# Mutating a nanobody against KorA

The target was the transcriptional regulator KorA from Erwiniaceae.

Target sequence: MAHKRKISQQEWERILPAMETFAEITTKMAYLVLVKEEKQSDVATLLARSKQNVGNAVKRVWDLYTEMENIEGSKLCFVSVWIPEKDAIEVKKIAAKYPINKGAL

Starting nanobody, numbered sequentially rather than by an antibody scheme: QVQLVESGGGLVQPGRSLRLSCAASGYISSDDDIAWYRQAPGKQRELVASIYAGGFTIYADSVKGRFTISRDNGKNTVYLQMNSLKPEDTAVYYCNVDSKKYWGQGTQVTVSS

The predicted pose of the binder on its target:
């Protein structure tokens, strides 16, 4: 059975903040393959990258996506708000439970 | 339903510039993917530049830094500014809307001494 990895535009926008530290080229390669369903070989030619680079970018984003889909069976949200410092400490403790937030705290 | 008409092609010398236009007869949503493709004789049609939802742009490596895709939603028009043209840019250029769904008939660009 052919295995098709796809991320919808809406799902992509939800996970995009988690890719903020990714190289721009990595994000572009993964978008073309996973969201726009372009062939990895065509993306490699388009962006003058090796097929291995494209495959690695796709895998990195796909692993992130599947990890986010599995956490608590719930959709993850990015939240950016102003709150008192004492409450921010508690928010950081909550966020630290999730591997996606390593390095951001 | 959208009908697309490309214009602005022509014969130019290497190093010169051209601006391609694509006029749409129907509404183009800000959420629609917009792209320019090109096809040289005997070659496959290839992506040149695109604007995806959210303004996310992609350029083929061969044109990066030389070509600029843009859109004017008020005029229902898509543009491709082509600077520093090279002979290898010679092709029929096609406007595309909605991820390969709507295509124009193409405009010829020829770059030759």
């Amino acid at each position: 059975m052919a295995h098709k990895r796809k991320i919808s535009q809406q799902e992509w926008e939800r996970i995009l903040p988690a890719m903020e530290t990714f190289a721009e080229i990595t994000t572009k390669m993964a978008y073309l393959v996973l969201v726009k369903e372009e062939k990895q070989s065509d993306v490699a030619t388009l962006l003058a990258r090796s097929k291995q680079n494209v495959g690695n970018a796709v895998k990195r984003v796909w692993d992130l996506y599947t990890e986010m889909e599995n956490i608590e069976g719930s959709k993850l949200c990015f939240v950016s708000v102003w709150i008192p410092e004492k409450d921010a400490i508690e928010v950081k403790k909550i966020a630290a439970k999730y591997p996606i937030n390593k390095g951001a705290l | 339903q959208v009908q697309l008409v490309e214009s602005g092609g022509g014969l130019v010398q290497p190093g010169r510039s051209l601006r391609l236009s694509c006029a749409a007869s129907g509404y183009i949503s800000s959420d629609d993917d917009i792209a320019w493709y090109r096809q040289a004789p005997g070659k496959q049609r290839e992506l040149v530049a695109s604007i995806y939802a959210g303004g996310f742009t992609i350029y083929a490596d061969s044109v990066k830094g030389r070509f600029t895709i843009s859109r004017d939603n008020g005029k229902n028009t898509v543009y491709l500014q082509m600077n520093s043209l090279k002979p290898e840019d010679t092709a029929v250029y096609y406007c595309n809307v909605d991820s390969k769904k709507y295509w124009g008939q193409g405009t010829q660009v020829t770059v030759s001494s």

Every structure and binding outcome here was computed, and none was measured.

## Trial 1: G55N and I58V

Together, G55N and I58V in the binder's CDR2 gave a predicted gain in binding, and this variant became the template, the design on which further mutations were made. Position 55 had no stable contact with KorA as either glycine or asparagine. Ile58 had rested against the target's Lys28 and Leu32, whereas the shorter valine kept only Leu32. These contacts did not explain the gain, and neither mutation could be credited alone.

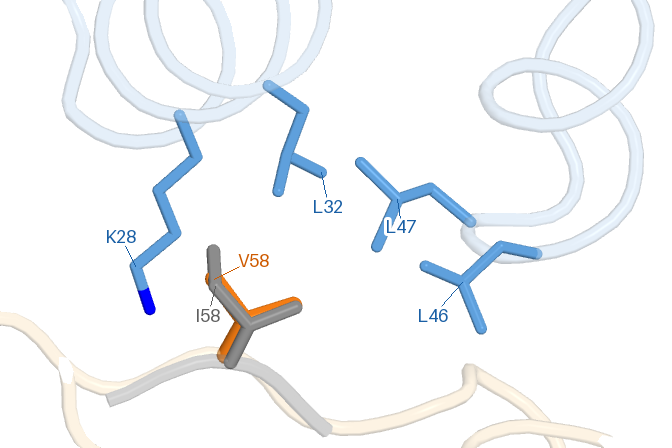
I58V near KorA's Lys28, Leu32, Leu46 and Leu47, with the old side chain in gray, the new one in orange and target residues in blue. These views use one predicted model apiece and draw its polar contacts as dashes; the text follows the consensus of the predictions, so the two can differ.

## Trial 2: A53G and F56M

Combining A53G and F56M, both in CDR2, left predicted affinity about level, so the template stayed. Ala53 had sat against KorA's Gln9, while glycine, lacking a side chain, only grazed the target's Tyr31. Phe56 had covered the target's Thr27, Lys28 and Tyr31, and methionine kept just Tyr31. An even result for a pair could mean two neutral mutations or two opposing effects.

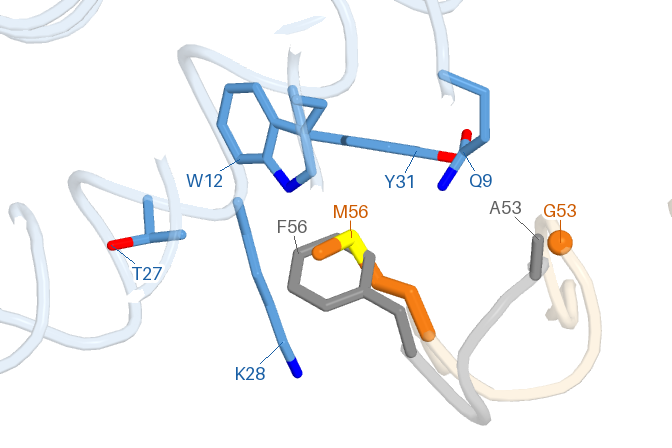
A53G and F56M with the target's Gln9, Trp12, Thr27, Lys28 and Tyr31.

## Trial 3: K100T

K100T in CDR3 was predicted to impair binding severely and was dropped. The binder's Lys100 had formed a salt bridge with Glu38, in a loop of KorA. With threonine, the complex could not be modelled reliably. A short, neutral side chain offers neither the reach nor the charge of lysine, which may account for the loss.

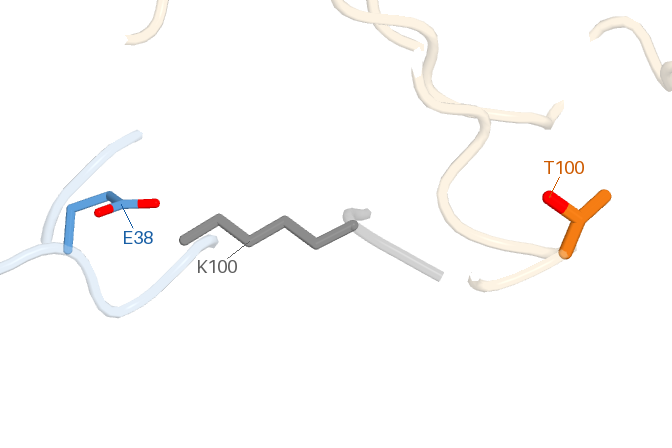
K100T near the target's Glu38, with the variant overlaid on the earlier design's pose.

## Trial 4: Y52T and T57S

The CDR2 pair Y52T and T57S ranked far lower than the template and was not kept. Tyr52 had lain against Tyr31, Leu32 and Lys36 on a helical stretch of KorA, and Thr57 had hydrogen-bonded through its backbone to the target's Lys28. No dependable pose emerged for the variant. Serine retains the same backbone, so losing the large ring at 52 was the likelier cause, though the pair could not prove it.

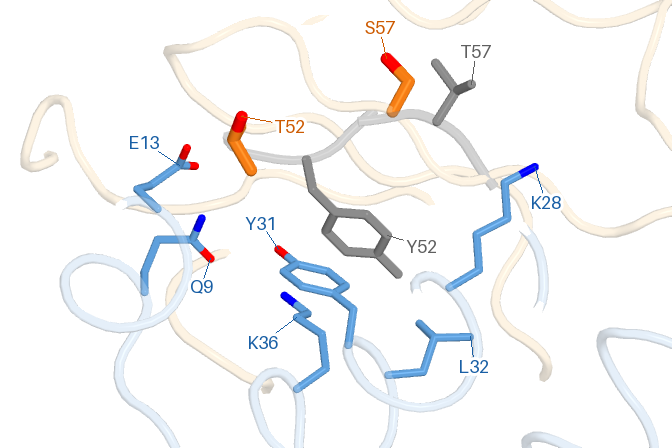
Y52T and T57S among the target's Gln9, Glu13, Lys28, Tyr31, Leu32 and Lys36.

## Trial 5: F56Y

Predicted affinity fell sharply with F56Y in CDR2, and the template was retained. Phe56 had lain against KorA's Thr27, Lys28 and Tyr31, but the tyrosine variant could not be placed with confidence. Tyrosine adds only a hydroxyl, so perhaps that spot lacked room at the ring's tip, or a partner for a polar group.

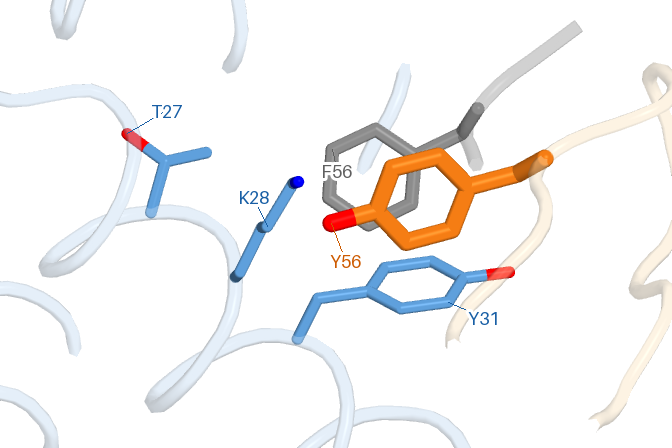
F56Y beside the target's Thr27, Lys28 and Tyr31.

## Trial 6: Y52R

Y52R brought a large predicted loss and was discarded. With arginine replacing the CDR2 ring that had met KorA's Tyr31, Leu32 and Lys36, the binder's position became uncertain. Arginine is long enough to fill space, but it probably made a poor substitute for a broad aromatic face, and its positive charge would have sat near the target's Lys36.

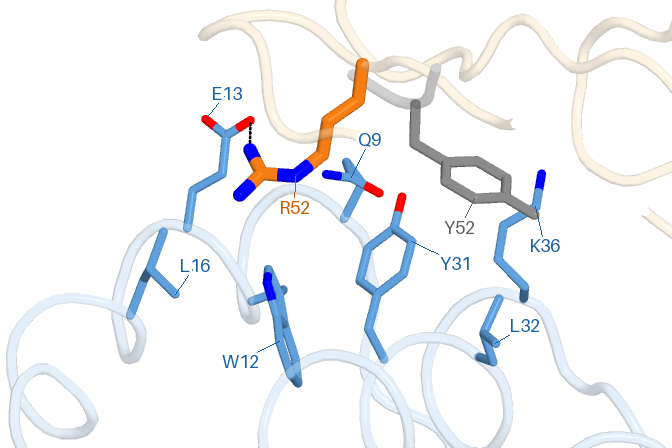
Y52R with the target's Gln9, Trp12, Glu13, Leu16, Tyr31, Leu32 and Lys36.

## Trial 7: K100P

Putting proline into CDR3 with K100P was expected to reduce affinity greatly, so Lys100 stayed. The variant yielded no trustworthy complex. Proline restricts the backbone, but what it shared with threonine was an inability to pair with KorA's Glu38. Loss of that salt bridge was the simplest reading of both results.

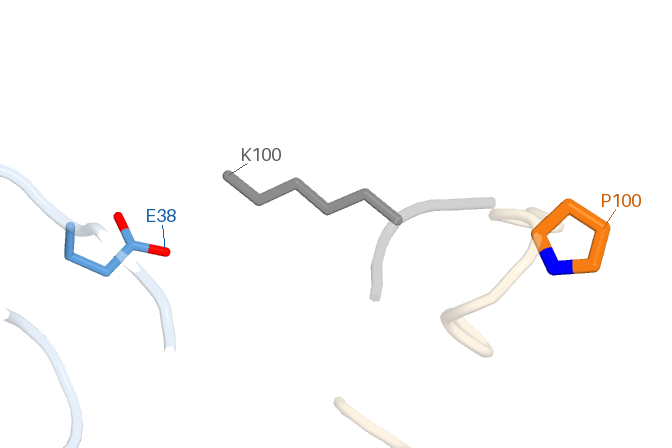
K100P near the target's Glu38, superimposed on the earlier design's pose.

## Trial 8: Y52V and T57W

Y52V with T57W ranked far below the template, which stood unchanged. In CDR2, valine removed the ring that had touched KorA's Tyr31, Leu32 and Lys36, while tryptophan added bulk at the backbone link to the target's Lys28. The resulting pose was too uncertain to read. Valine is hydrophobic but may have been too small for that surface, and the effect of tryptophan could not be separated out.

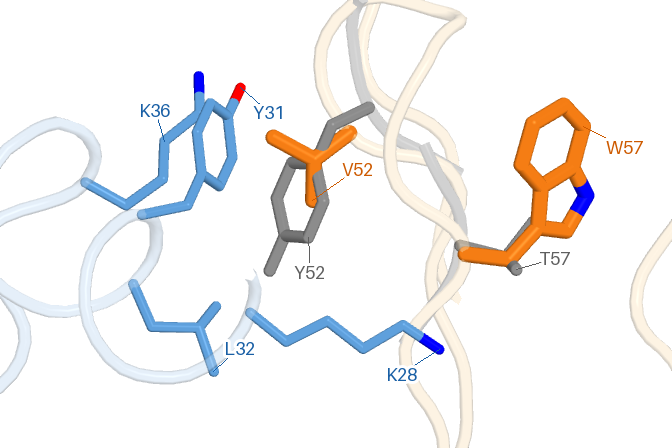
Y52V and T57W laid onto the earlier design's pose, with the target's Lys28, Tyr31, Leu32 and Lys36.

## Trial 9: D33E

D33E in CDR1 caused a steep predicted loss and was set aside. The binder's Asp33 had made a salt bridge with KorA's Lys36, and the glutamate variant found no convincing binding mode. Glutamate keeps the negative charge and adds one methylene, so the site apparently depended on where the carboxylate sat as well as on its presence.

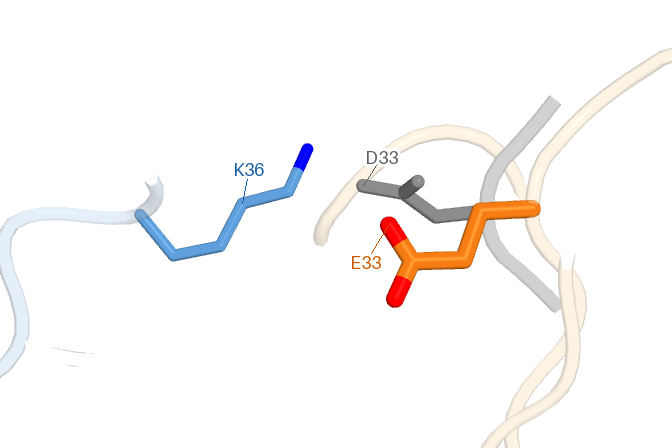
D33E near the target's Lys36, shown on the earlier design's pose.

## Trial 10: S99E

The CDR3 mutation S99E was predicted to impair binding badly and was not adopted. Ser99 had only brushed KorA's Lys36. An acid beside a lysine might look attractive, yet no reliable complex was obtained. That lysine already had a partner in the binder's Asp33, so a second, larger acid may have crowded the pair or repelled the aspartate.

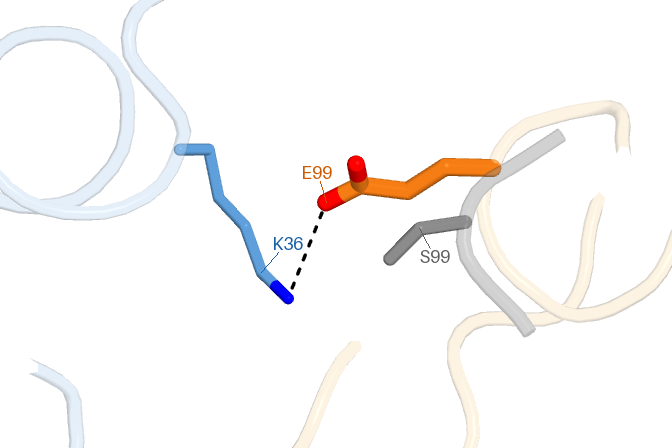
S99E beside the target's Lys36.

## Trial 11: Y52H

With Y52H, predicted affinity again fell a long way, and tyrosine remained in CDR2. The contacts with KorA's Tyr31, Leu32 and Lys36 gave way to an ill-defined pose. Histidine is aromatic, but smaller and more polar. Taken with the threonine, arginine and valine variants, this suggested a need for a large, uncharged ring at 52.

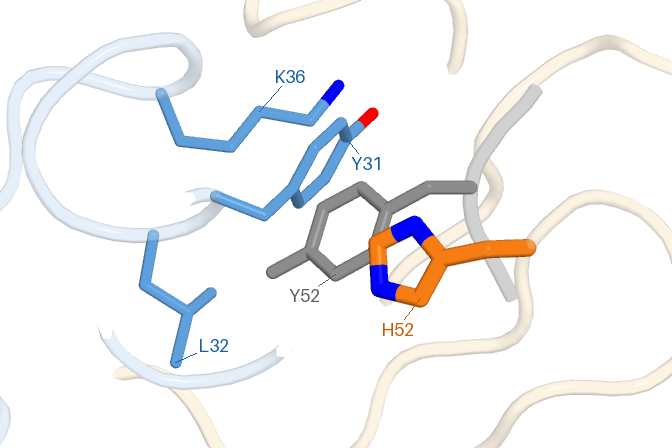
Y52H with the target's Tyr31, Leu32 and Lys36.

## Trial 12: F56M

On its own, F56M produced a large predicted gain and became the new template. Methionine at this CDR2 position kept phenylalanine's contacts with KorA's Lys28 and Tyr31 and gave up Thr27, so the gain did not come from touching more residues. A flexible, nonpolar chain may have fitted the surface better than either rigid ring, phenylalanine or tyrosine.

This also clarified trial 2, which was made on the same template. There, A53G had evidently cancelled the benefit of methionine.

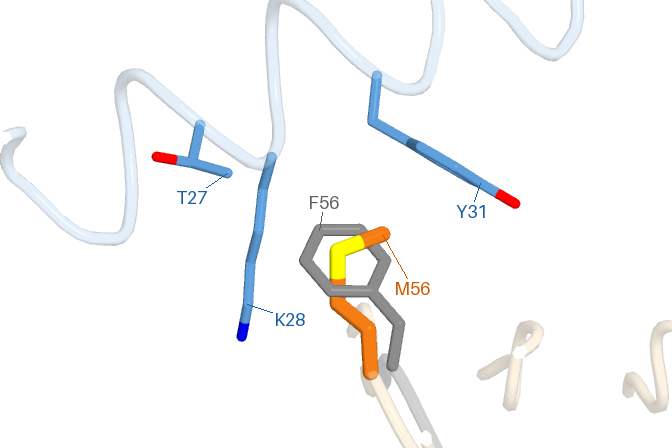
F56M beside the target's Thr27, Lys28 and Tyr31.

## Trial 13: A53P

A53P was predicted to improve binding and was carried forward in the template. Like alanine, proline in CDR2 sat against Gln9, in a helix of KorA. The new contact appeared elsewhere, as Ser99 in the binder's CDR3 formed a hydrogen bond to the target's Lys36. Proline may have stiffened CDR2 and subtly adjusted how the binder sat, which would also fit the poorer showing of flexible glycine.

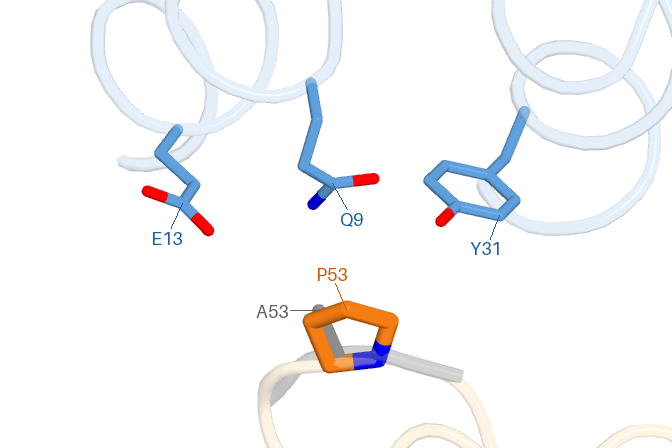
A53P with the target's Gln9, Glu13 and Tyr31.

## Trial 14: P53Y

P53Y ranked lower, so the template kept its proline. Tyrosine maintained the contact with KorA's Gln9 and extended to Glu13, but the hydrogen bond from the binder's Ser99 to the target's Lys36 disappeared. The bulky ring, or the loss of proline's rigidity, may have shifted the binder enough to cost more than the added contact was worth.

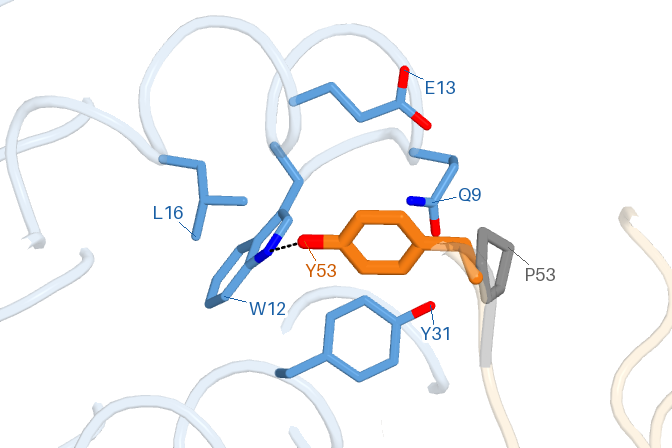
P53Y among the target's Gln9, Trp12, Glu13, Leu16 and Tyr31.

## Trial 15: T57L

Predicted affinity hardly moved with T57L, and the template kept threonine. Leucine preserved the hydrogen bond from CDR2 to KorA's Lys28, as was reasonable for a bond made by the backbone. The neighboring Val58 lost touch with the target's Leu32, at no clear net cost.

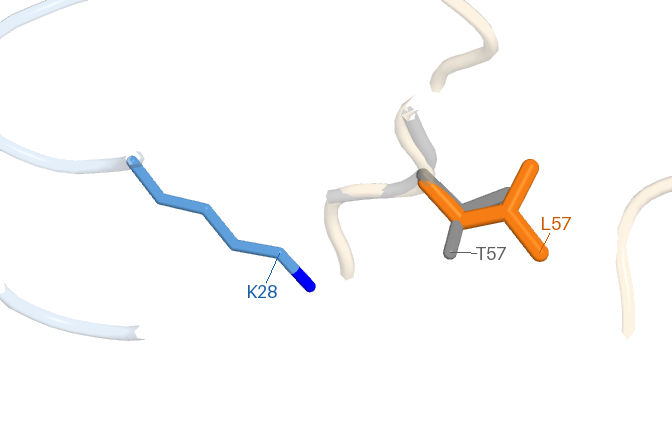
T57L next to the target's Lys28.

## Trial 16: S30D

S30D in CDR1 made no appreciable difference to the ranking and was not taken up. Neither serine nor aspartate made a lasting contact with KorA, so the added negative charge presumably had no partner close enough to matter.

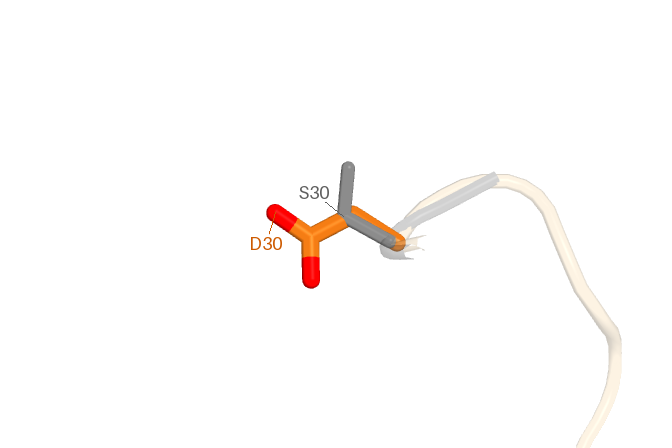
S30D, with no target residue near enough to be drawn.

## Trial 17: D33E and T57D

Pairing D33E in CDR1 with T57D in CDR2 was expected to reduce affinity drastically, and both were dropped. The template had a salt bridge from Asp33 to KorA's Lys36 and a backbone bond from Thr57 to its Lys28, whereas the variant could not be positioned reliably. D33E alone had already caused a large predicted loss on an earlier template, so this said little about aspartate at 57.

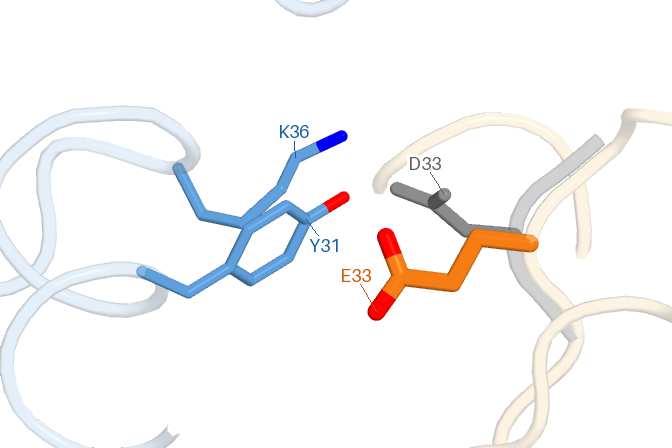
D33E near the target's Tyr31 and Lys36, with the variant overlaid on the earlier design's pose.

## Trial 18: D33Q

A heavy predicted loss followed D33Q, leaving the template as it was. Glutamine is both longer than aspartate and neutral, so it could not reproduce the salt bridge from CDR1 to KorA's Lys36, and no credible pose was found. Since glutamate had also fared badly, the short reach of aspartate seemed important, probably along with its charge.

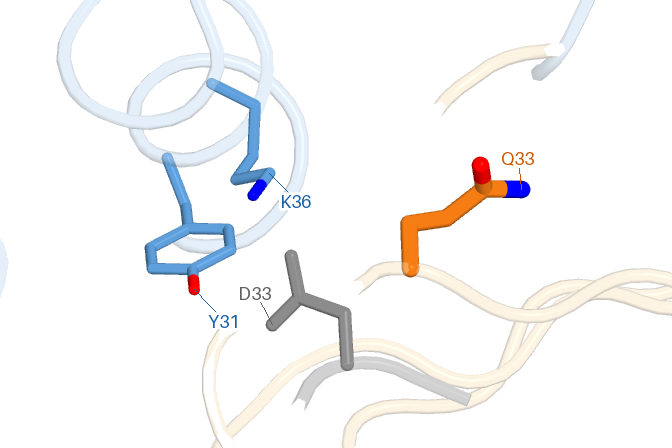
D33Q with the target's Tyr31 and Lys36.

## Trial 19: V58I

V58I, restoring the original CDR2 residue, ranked about even with the template and was not kept. In this background, valine and isoleucine both rested against KorA's Lys28 and Leu32, so either branched hydrophobic side chain appeared to serve. That hinted that G55N had contributed in trial 1, although it was never tested alone.

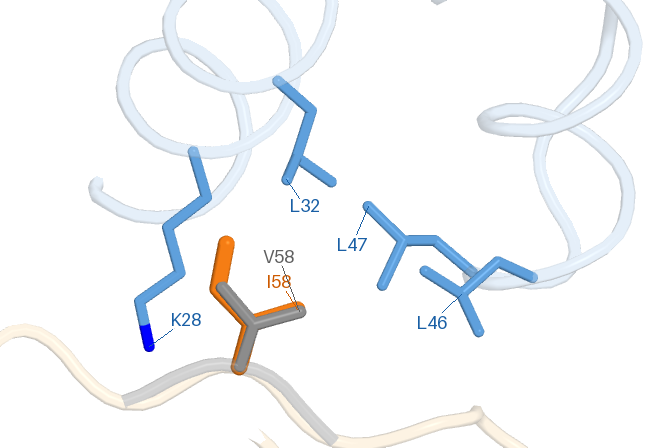
V58I with the target's Lys28, Leu32, Leu46 and Leu47.

## The final design

The best design was the template from trial 13, carrying A53P, G55N, F56M and I58V. It ranked far higher than the starting nanobody, with moderate confidence in its predicted interface.

Final sequence: QVQLVESGGGLVQPGRSLRLSCAASGYISSDDDIAWYRQAPGKQRELVASIYPGNMTVYADSVKGRFTISRDNGKNTVYLQMNSLKPEDTAVYYCNVDSKKYWGQGTQVTVSS

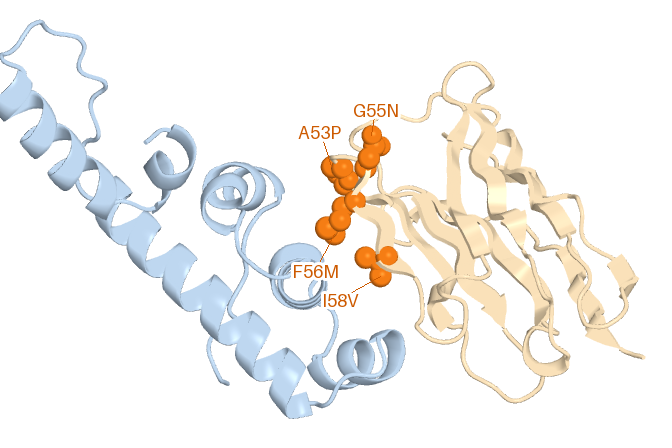
The whole final complex, with KorA in pale blue, the binder in pale orange and side chains that differ from the start as orange spheres.

## What KorA wants from a binder

The predictions favored an interface built mainly from CDR2, set against the helical surface bearing KorA's Lys28, Tyr31, Leu32 and Lys36. On the binder, they preferred tyrosine at 52, flexible nonpolar methionine at 56 and compact, rigid proline at 53. Valine or isoleucine suited 58, and position 57, bonding through its backbone, accepted threonine or leucine.

Around the target's Lys36, they favored the short acid Asp33 and the small hydrogen-bonding Ser99. Lysine was also preferred at binder position 100, although its salt bridge to KorA's Glu38 was not among the final model's contacts. In the framework, the binder's Leu47 touched the target's Leu46, while Asp61 made a backbone hydrogen bond to that residue and lay against the target's Leu47 and Ala48. Neither framework position was varied.

The predictions argued against smaller or charged replacements for the binder's Tyr52, longer side chains at 33, glycine or tyrosine at 53, tyrosine at 56, glutamate at 99, and threonine or proline at 100.